The target was a UEV domain-containing protein from Ixodidae, the hard ticks.

Target sequence: MPQSLDQYLSSLLTKYHYADQAKKDITNALQHYRNLSPTSAQFVFNDGTKKELFCLDGTIPVTYKGATYNIPVCIWLLDTHPYNSPMCYVKPTAYMQIKVSRHVDQTGRVFLPYLHEWNPASSDLLGLIQVMIIVFGETPPVFSKPQEDGSPAYPPRATTGGVSSALPCH

Starting minibinder sequence: MSEEFIERLIILAKQQGASSGFLRRIIKLMKNRDNLTEEAIKEALKEEKERNPRLYRIVYNALLYYEREYFQ

Here is the predicted structure of the unmutated complex.
Amino acid sequence: MPQSLDQYLSSLLTKYHYADQAKKDITNALQHYRNLSPTSAQFVFNDGTKKELFCLDGTIPVTYKGATYNIPVCIWLLDTHPYNSPMCYVKPTAYMQIKVSRHVDQTGRVFLPYLHEWNPASSDLLGLIQVMIIVFGETPPVFSKPQEDGSPAYPPRATTGGVSSALPCH
Amino acid sequence: MSEEFIERLIILAKQQGASSGFLRRIIKLMKNRDNLTEEAIKEALKEEKERNPRLYRIVYNALLYYEREYFQ
Repeated sequence: MPQSLDQYLSSLLTKYHYADQAKKDITNALQHYRNLSPTSAQFVFNDGTKKELFCLDGTIPVTYKGATYNIPVCIWLLDTHPYNSPMCYVKPTAYMQIKVSRHVDQTGRVFLPYLHEWNPASSDLLGLIQVMIIVFGETPPVFSKPQEDGSPAYPPRATTGGVSSALPCH
Repeated sequence: MSEEFIERLIILAKQQGASSGFLRRIIKLMKNRDNLTEEAIKEALKEEKERNPRLYRIVYNALLYYEREYFQ
């Protein structure tokens, strides 16, 4: 039998200073946003140091002009979570491109006052995802790549929702 | 006035336990755009800052974003 979500999260959080609090926060977010998958991967900081960090990887549902799009994101938790803010990225697939704005840079890094003013007493992963949904519903972070070369392609069937549901360029 | 923004905020605020009274207060504030300042937002949300700080944070961030992006 596969291990429980609780056991799996504990295995990903062995180096986390506040693992029980982080697990509660992660579990609550996953109850509402089930297309995010908990995983662990190597994160490379700006100074070149590398750490194995927990991340939520997948999509969040964003309604834009009456349609729901699955926006690909990853949310990295520092080993001090929830006492320091997550690092959030929009992760374009091969069929979409980042729309740079004051909230999303050319690497896909997300900038929000919610993150900048993170407070463990009033900020959590559920709230972060909710604010992203609100902001991205008004200012899309990605567009489908143009098909101007005259070669239309079918979207990939296994991930068509994420790729083909990228917000239209407006 | 973005109806989709308001609908989105209502849905997400309910996930954080927003009451009907709170939602009516927020909708009224959003419809009076001349009064949608940071200070007016804080005043409208002051009781929630203590009672439900997570609801406060998402709604404060949403209204401040709305003021800055749609008020230009």

All structures and binding outcomes here were computed rather than measured, with each verdict resting on a predicted interface.

The first design carried Q16D, in helix 1 of the binder, where Gln16 had rested against the target's Gln130 and hydrogen-bonded to it. With aspartate swapped in, the model gave a weaker binder, and the starting design remained the incumbent, the best so far. Asp16 kept the hydrogen bond but lost the packing, probably because its shorter side chain offered less surface.

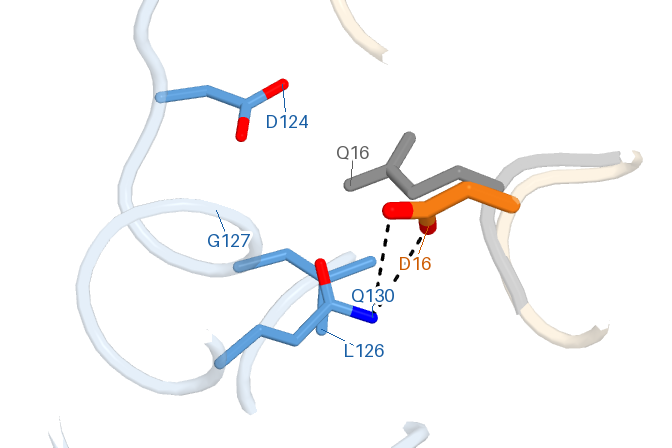
Q16D near the target's Leu126 and Gln130, with the old side chain gray, the new one orange and target residues blue. Only one of the repeated predictions is pictured each time, with dashes for its possible hydrogen bonds; only those that persist from model to model count as bonds in the text.

The next design combined R8K and P53L. Arg8, in helix 1, had hydrogen-bonded to the backbone of the target's Thr63 and Gly137, lain against Ile133, Ile134 and Gly137, and formed a salt bridge with Glu138. Pro53, in helix 4, had touched the target's Ser122. Following these changes, the binder was predicted to bind far less tightly. Leu53 still touched Ser122, but Lys8 kept only the bond to Thr63. The lost salt bridge and packing may have been costly, though neither change could be blamed individually.

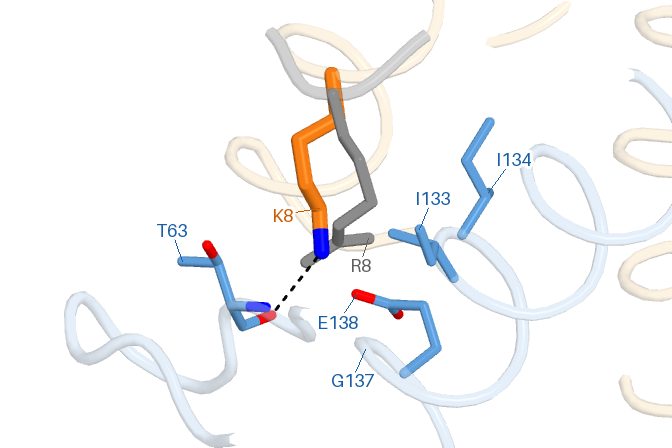
R8K beside the target's Thr63, Ile134, Gly137 and Glu138.

L12V and R54K were also made together. In helix 1, Leu12 had contacted the target's Gln130, Ile133 and Ile134. In helix 4, Arg54 had touched the target's Ser122, paired with Asp124 and hydrogen-bonded to the backbone of Pro120 and Ala121. The pair likely favored complex formation, and this design became the incumbent. Val12 still met Gln130 and Ile134, while Lys54 kept Ser122 and the salt bridge but gave up the backbone bonds. Both residues made fewer contacts, so the gain had no obvious explanation and could not be assigned to either.

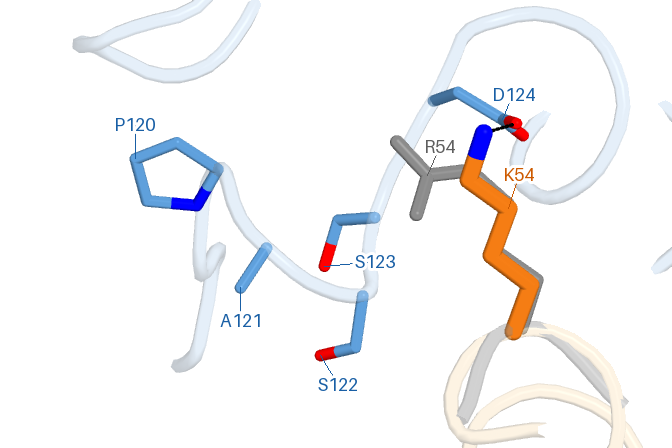
R54K beside the target's Pro120, Ala121, Ser122 and Asp124.

Another design paired E4A with P53N. Glu4, in helix 1, had hydrogen-bonded to the backbone of the target's Lys65 and Gly66, whereas Pro53 now only grazed Ala121 and Ser122. These changes were expected to weaken binding and were dropped. Asn53 gained a hydrogen bond to Ser122, but Ala4 made no lasting contact. Losing the glutamate's hold on the target loop was a plausible cause, although it was not tested alone.

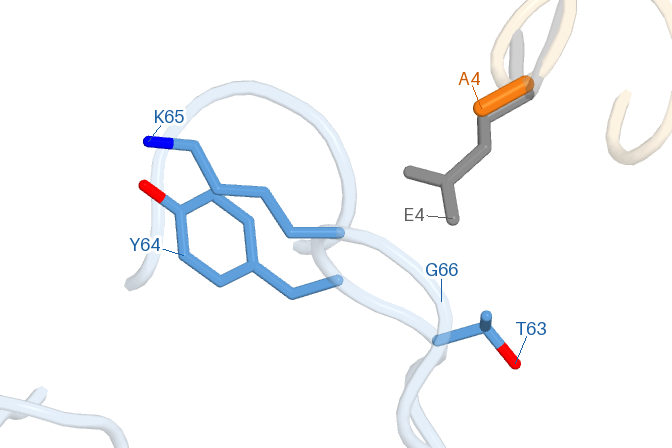
E4A beside the target's Tyr64, Lys65 and Gly66.

R8L replaced the arginine that linked the target's Thr63, Gly137 and Glu138. With leucine swapped in, the design ended up a much weaker binder in the prediction. Leu8 lay against the target's Ile133 and Ile134 but could form neither the side-chain hydrogen bonds nor the salt bridge. Hydrophobic contact apparently could not replace them, even with the binder's Tyr66 now bonding to Glu138.

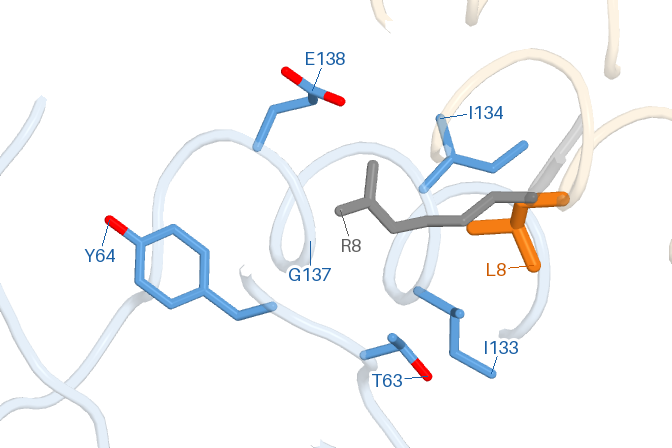
R8L beside the target's Thr63, Ile133, Ile134 and Glu138.

Q15N shortened a helix 1 residue that had touched the target's His32 and hydrogen-bonded to Tyr33 and Gln130. Following this change, computed binding was less tight. Asn15 merely brushed Gln130. It carried the same amide as glutamine, but with one methylene fewer it probably could not reach its partners.

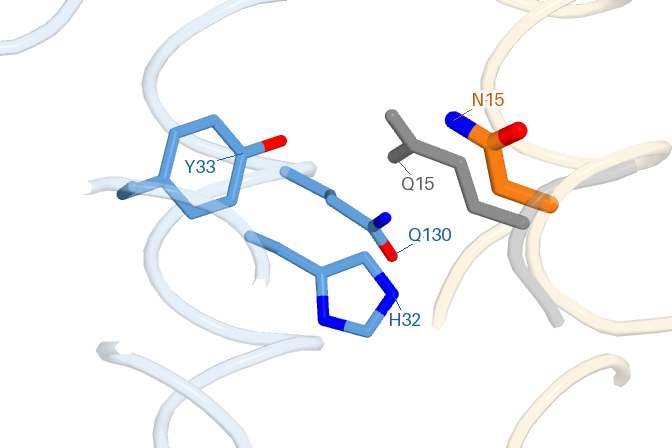
Q15N near the target's His32, Tyr33 and Gln130.

Y65F removed a hydroxyl from helix 4, where Tyr65 had sat against the target's His103, Val135 and Glu138 and hydrogen-bonded to Thr139. The change likely favored complex formation and was carried forward. Phe65 kept the ring's packing without the hydrogen bond. A partly buried hydroxyl must shed water, and the bond to Thr139 may not have repaid that cost.

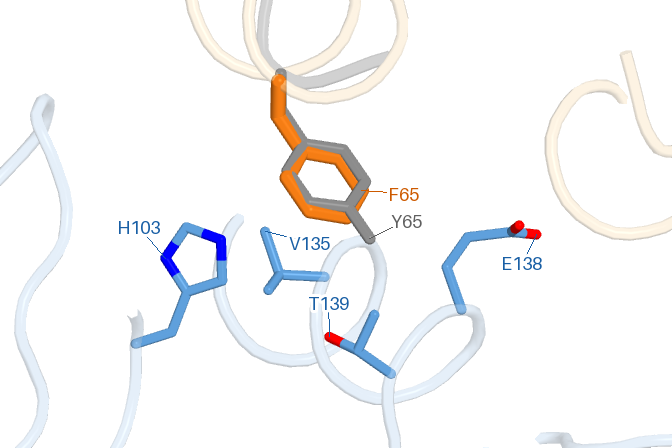
Y65F among the target's His103, Val135, Glu138 and Thr139.

R8W put an indole in place of the arginine that lay across the target's Ile134 and paired with Glu138. It was expected to weaken binding greatly. The complex could not be modelled with confidence, so no new contacts could be described. A bulky, rigid, uncharged ring presumably suited this polar site poorly.

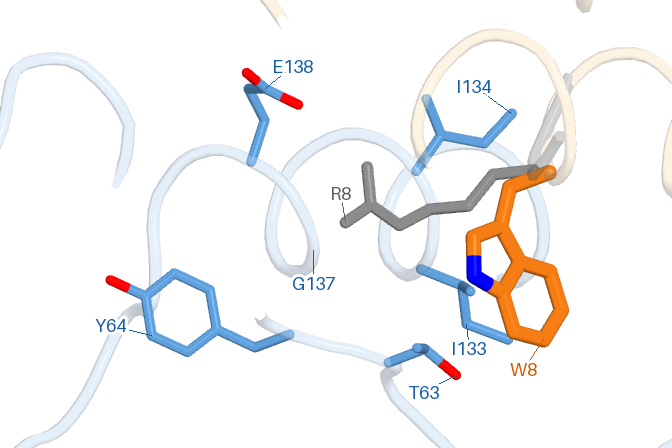
R8W near the target's Thr63, Ile134, Gly137 and Glu138.

R8H placed an imidazole at the same position, where arginine had bonded to the target's Thr63, Gly137 and Glu138. With histidine swapped in, the predicted binder was weaker, though the drop was smaller than with leucine or tryptophan. His8 touched Thr63 and Ile134 but made none of arginine's polar bonds, probably because it was short and largely neutral.

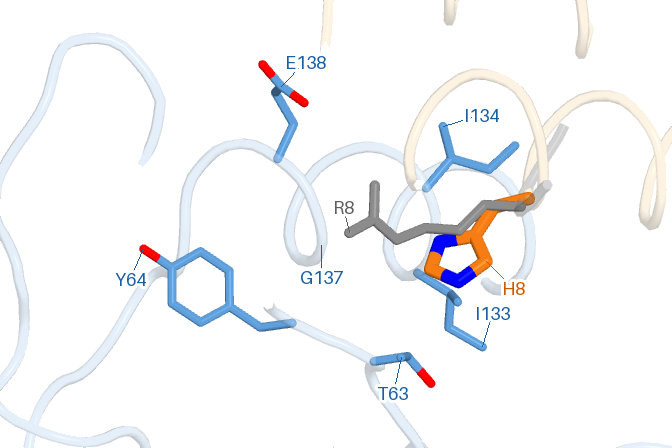
R8H beside the target's Thr63, Ile134 and Glu138.

R8K was then made alone, again replacing the arginine paired with the target's Glu138. Following this change, the binder was predicted to bind about as tightly as the incumbent, which was retained. Lys8 kept both the bond to the target's Thr63 backbone and the salt bridge. That bridge had been missing when R8K accompanied P53L in an earlier background. Across these variants, a positive charge that actually reached Glu138 seemed to be what mattered.

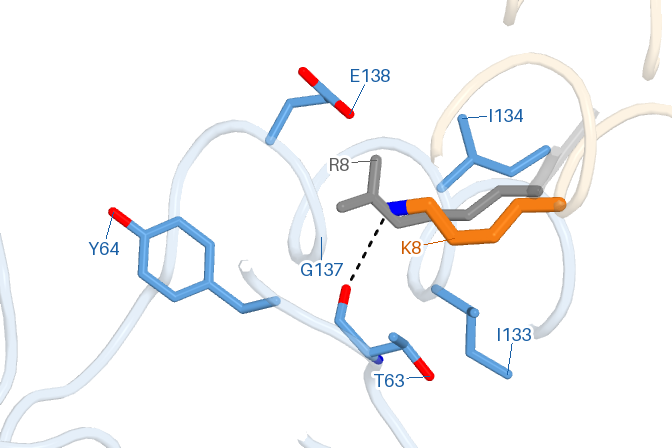
R8K beside the target's Thr63, Gly137 and Glu138.

P53I changed the helix 4 proline that only skimmed the target's Ser122. It likely left complex formation about unaffected and was not kept. Ile53 made fuller contact with Ser122, but a small polar residue presumably offered little reward for added hydrophobic surface.

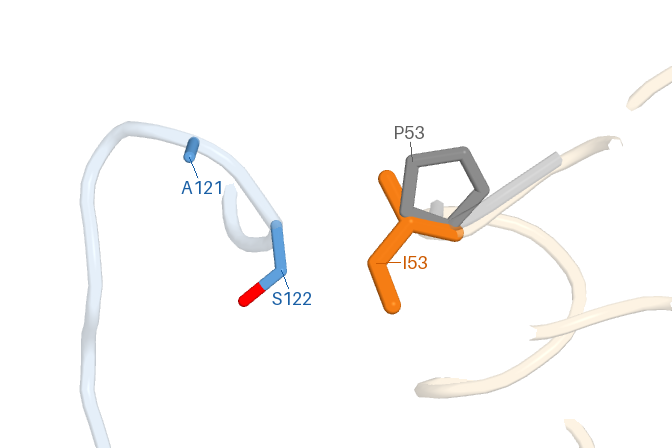
P53I beside the target's Ala121 and Ser122.

I58V trimmed a helix 4 side chain that had pressed against the target's Gly127 and Val131. This change was expected to improve binding, and the design became the incumbent. Val58 kept only Gly127, while in helix 1 Arg8 gained a further hydrogen bond to the target's Thr63, the Val12 backbone bonded to Gln130, and Gln15 touched His32. The smaller residue may have let the binder settle more snugly against the target helix.

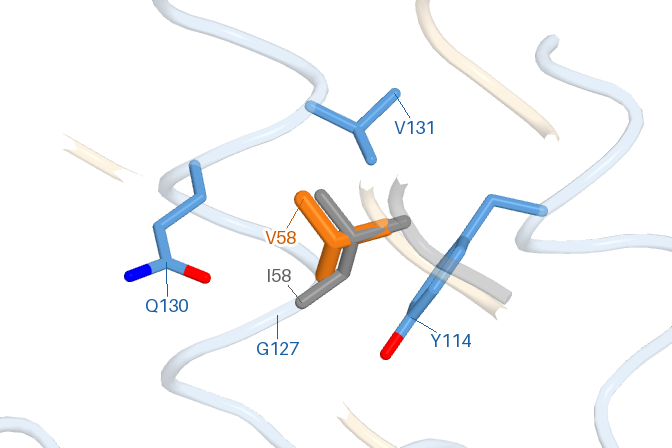
I58V beside the target's Gly127, Gln130 and Val131.

D34E and N61Y came together. Asp34, in a binder loop, had made no persistent contact, while Asn61, in helix 4, had touched the target's Tyr114 and hydrogen-bonded to its backbone. With both swapped in, the design was modelled to bind much like the incumbent and was set aside. Glu34 stayed clear of the target. Tyr61 spread over the target's Pro113, Tyr114 and Glu117 and bonded to Glu117, perhaps just compensating for the lost backbone bond.

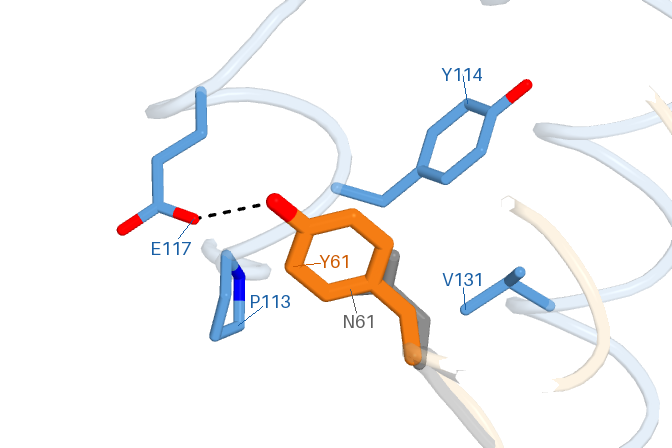
N61Y beside the target's Pro113, Tyr114 and Glu117.

V58K introduced a charge where valine had rested on the target's Gly127. Following this change, predicted binding was far less tight. Lys58 still touched Gly127 and added a hydrogen bond to Gln130, but the Arg8 and Val12 bonds gained with I58V disappeared. A long, charged side chain was probably hard to accommodate so close to the target's backbone, and it had no acidic partner.

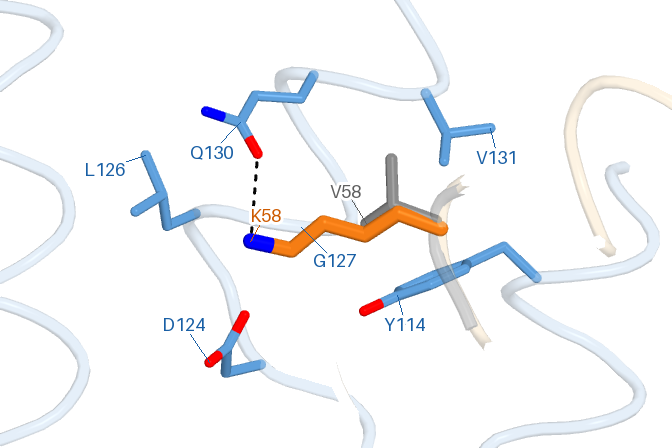
V58K beside the target's Gly127, Gln130 and Val131.

V12F was combined with F65M. Val12 had met the target's Gln130 and Ile134, and Phe65 had met His103, Val135 and Glu138. The pair likely disfavored complex formation. Phe12 additionally reached the target's Ile133, while Met65 kept Val135 and exchanged His103 and Glu138 for Pro113. The binder's Arg8 and Gln15 also lost bonds to Gly137 and Tyr33, respectively. Either crowding at position 12 or the missing ring at position 65 could have been responsible.

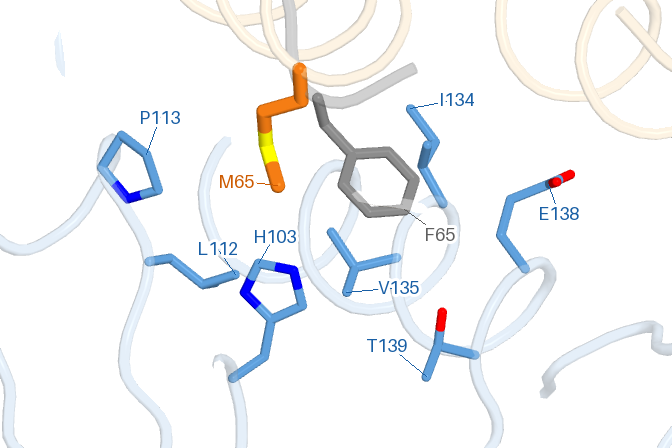
F65M among the target's His103, Pro113, Val135 and Glu138.

E43K reversed a charge in helix 3, where Glu43 had no regular contact with the target. It was expected to leave binding essentially as it was, and the incumbent stood. Lys43 found no partner either, consistent with a position away from the interface.

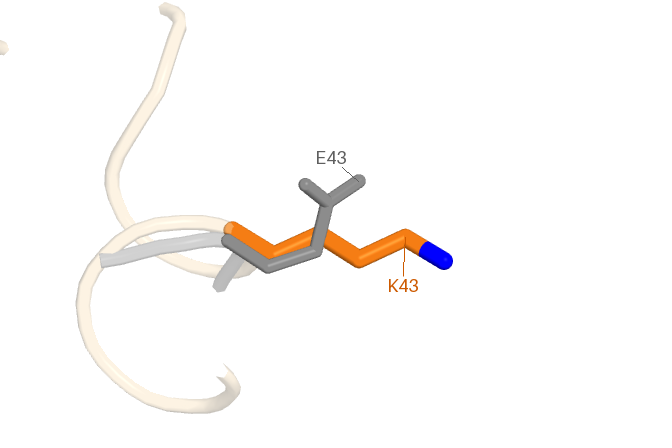
E43K, with no target residue close enough to be drawn.

R68E reversed a charge in helix 4, where Arg68 had only glanced off the target's Arg102 and Pro113. With glutamate swapped in, the design bound about like the incumbent in the prediction and was not adopted. Glu68 formed a salt bridge with Arg102, but such pairs often add little when water competes for both charges.

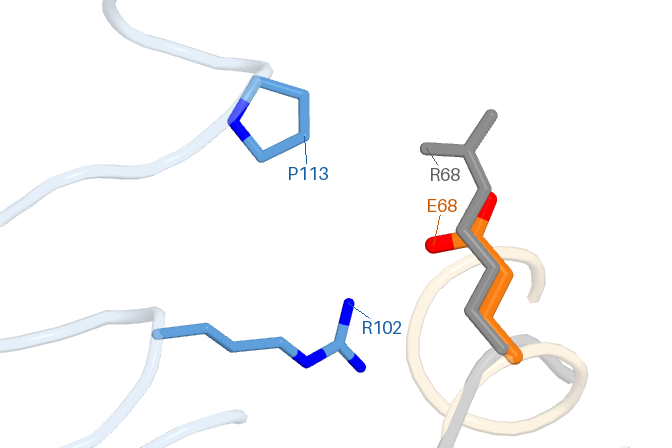
R68E near the target's Arg102 and Pro113.

E69K altered the adjacent binder residue, Glu69, which had paired with the target's Arg102 and touched Thr139. Following this change, the binder was predicted to hold the target about as tightly as the incumbent, which stayed in place. Lys69 lost the salt bridge but touched Glu138 and hydrogen-bonded to Thr139. Pairing with Arg102 thus appeared dispensable, or easily compensated.

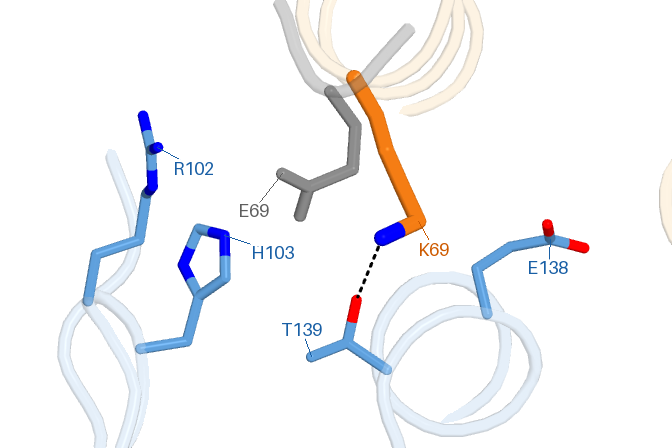
E69K near the target's Arg102, Glu138 and Thr139.

The best design overall carried L12V, R54K, I58V and Y65F. Its interface was modelled with confidence, and it was predicted to bind far better than the starting design.

Final sequence: MSEEFIERLIIVAKQQGASSGFLRRIIKLMKNRDNLTEEAIKEALKEEKERNPKLYRVVYNALLFYEREYFQ

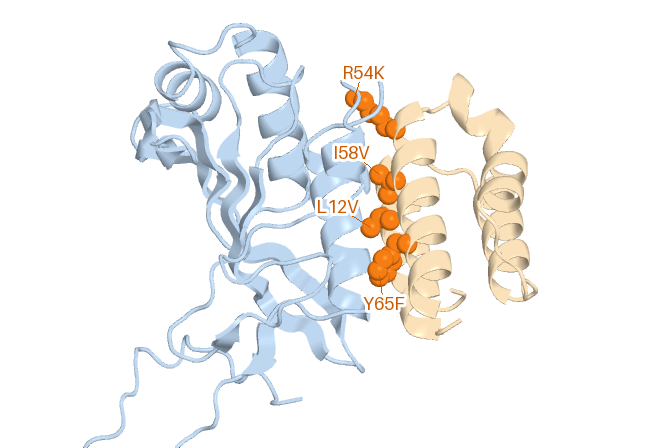
The whole final complex, with the target pale blue, the binder pale orange and the side chains that differ from the start as orange spheres.

For this target, the predictions favored a binder whose helices 1 and 4 met the target helix running from Gly127 to Glu138. Binder position 8 needed a long, positively charged side chain, arginine or lysine, that reached the target's Glu138 and Thr63 backbone. Glutamines at positions 15 and 16 were preferred to the shorter residues tried, probably for their reach toward the target's Tyr33 and Gln130. Position 58 did best with a compact valine over Gly127, and position 65 with phenylalanine against His103 and Val135. Glu4, Val12 and Lys54 also belonged to the favored interface, facing the target's Lys65 loop, Ile134 and Asp124 respectively, though none was tested alone.

The predictions argued against uncharged residues at binder position 8, shortened side chains at 15 and 16, and lysine at 58, while charge reversals at 43, 68 and 69 made little difference. Extra contacts did not reliably help, and every retained change made a side chain smaller. The models favored modest side chains where the two proteins came close, and long polar ones where a specific partner had to be reached.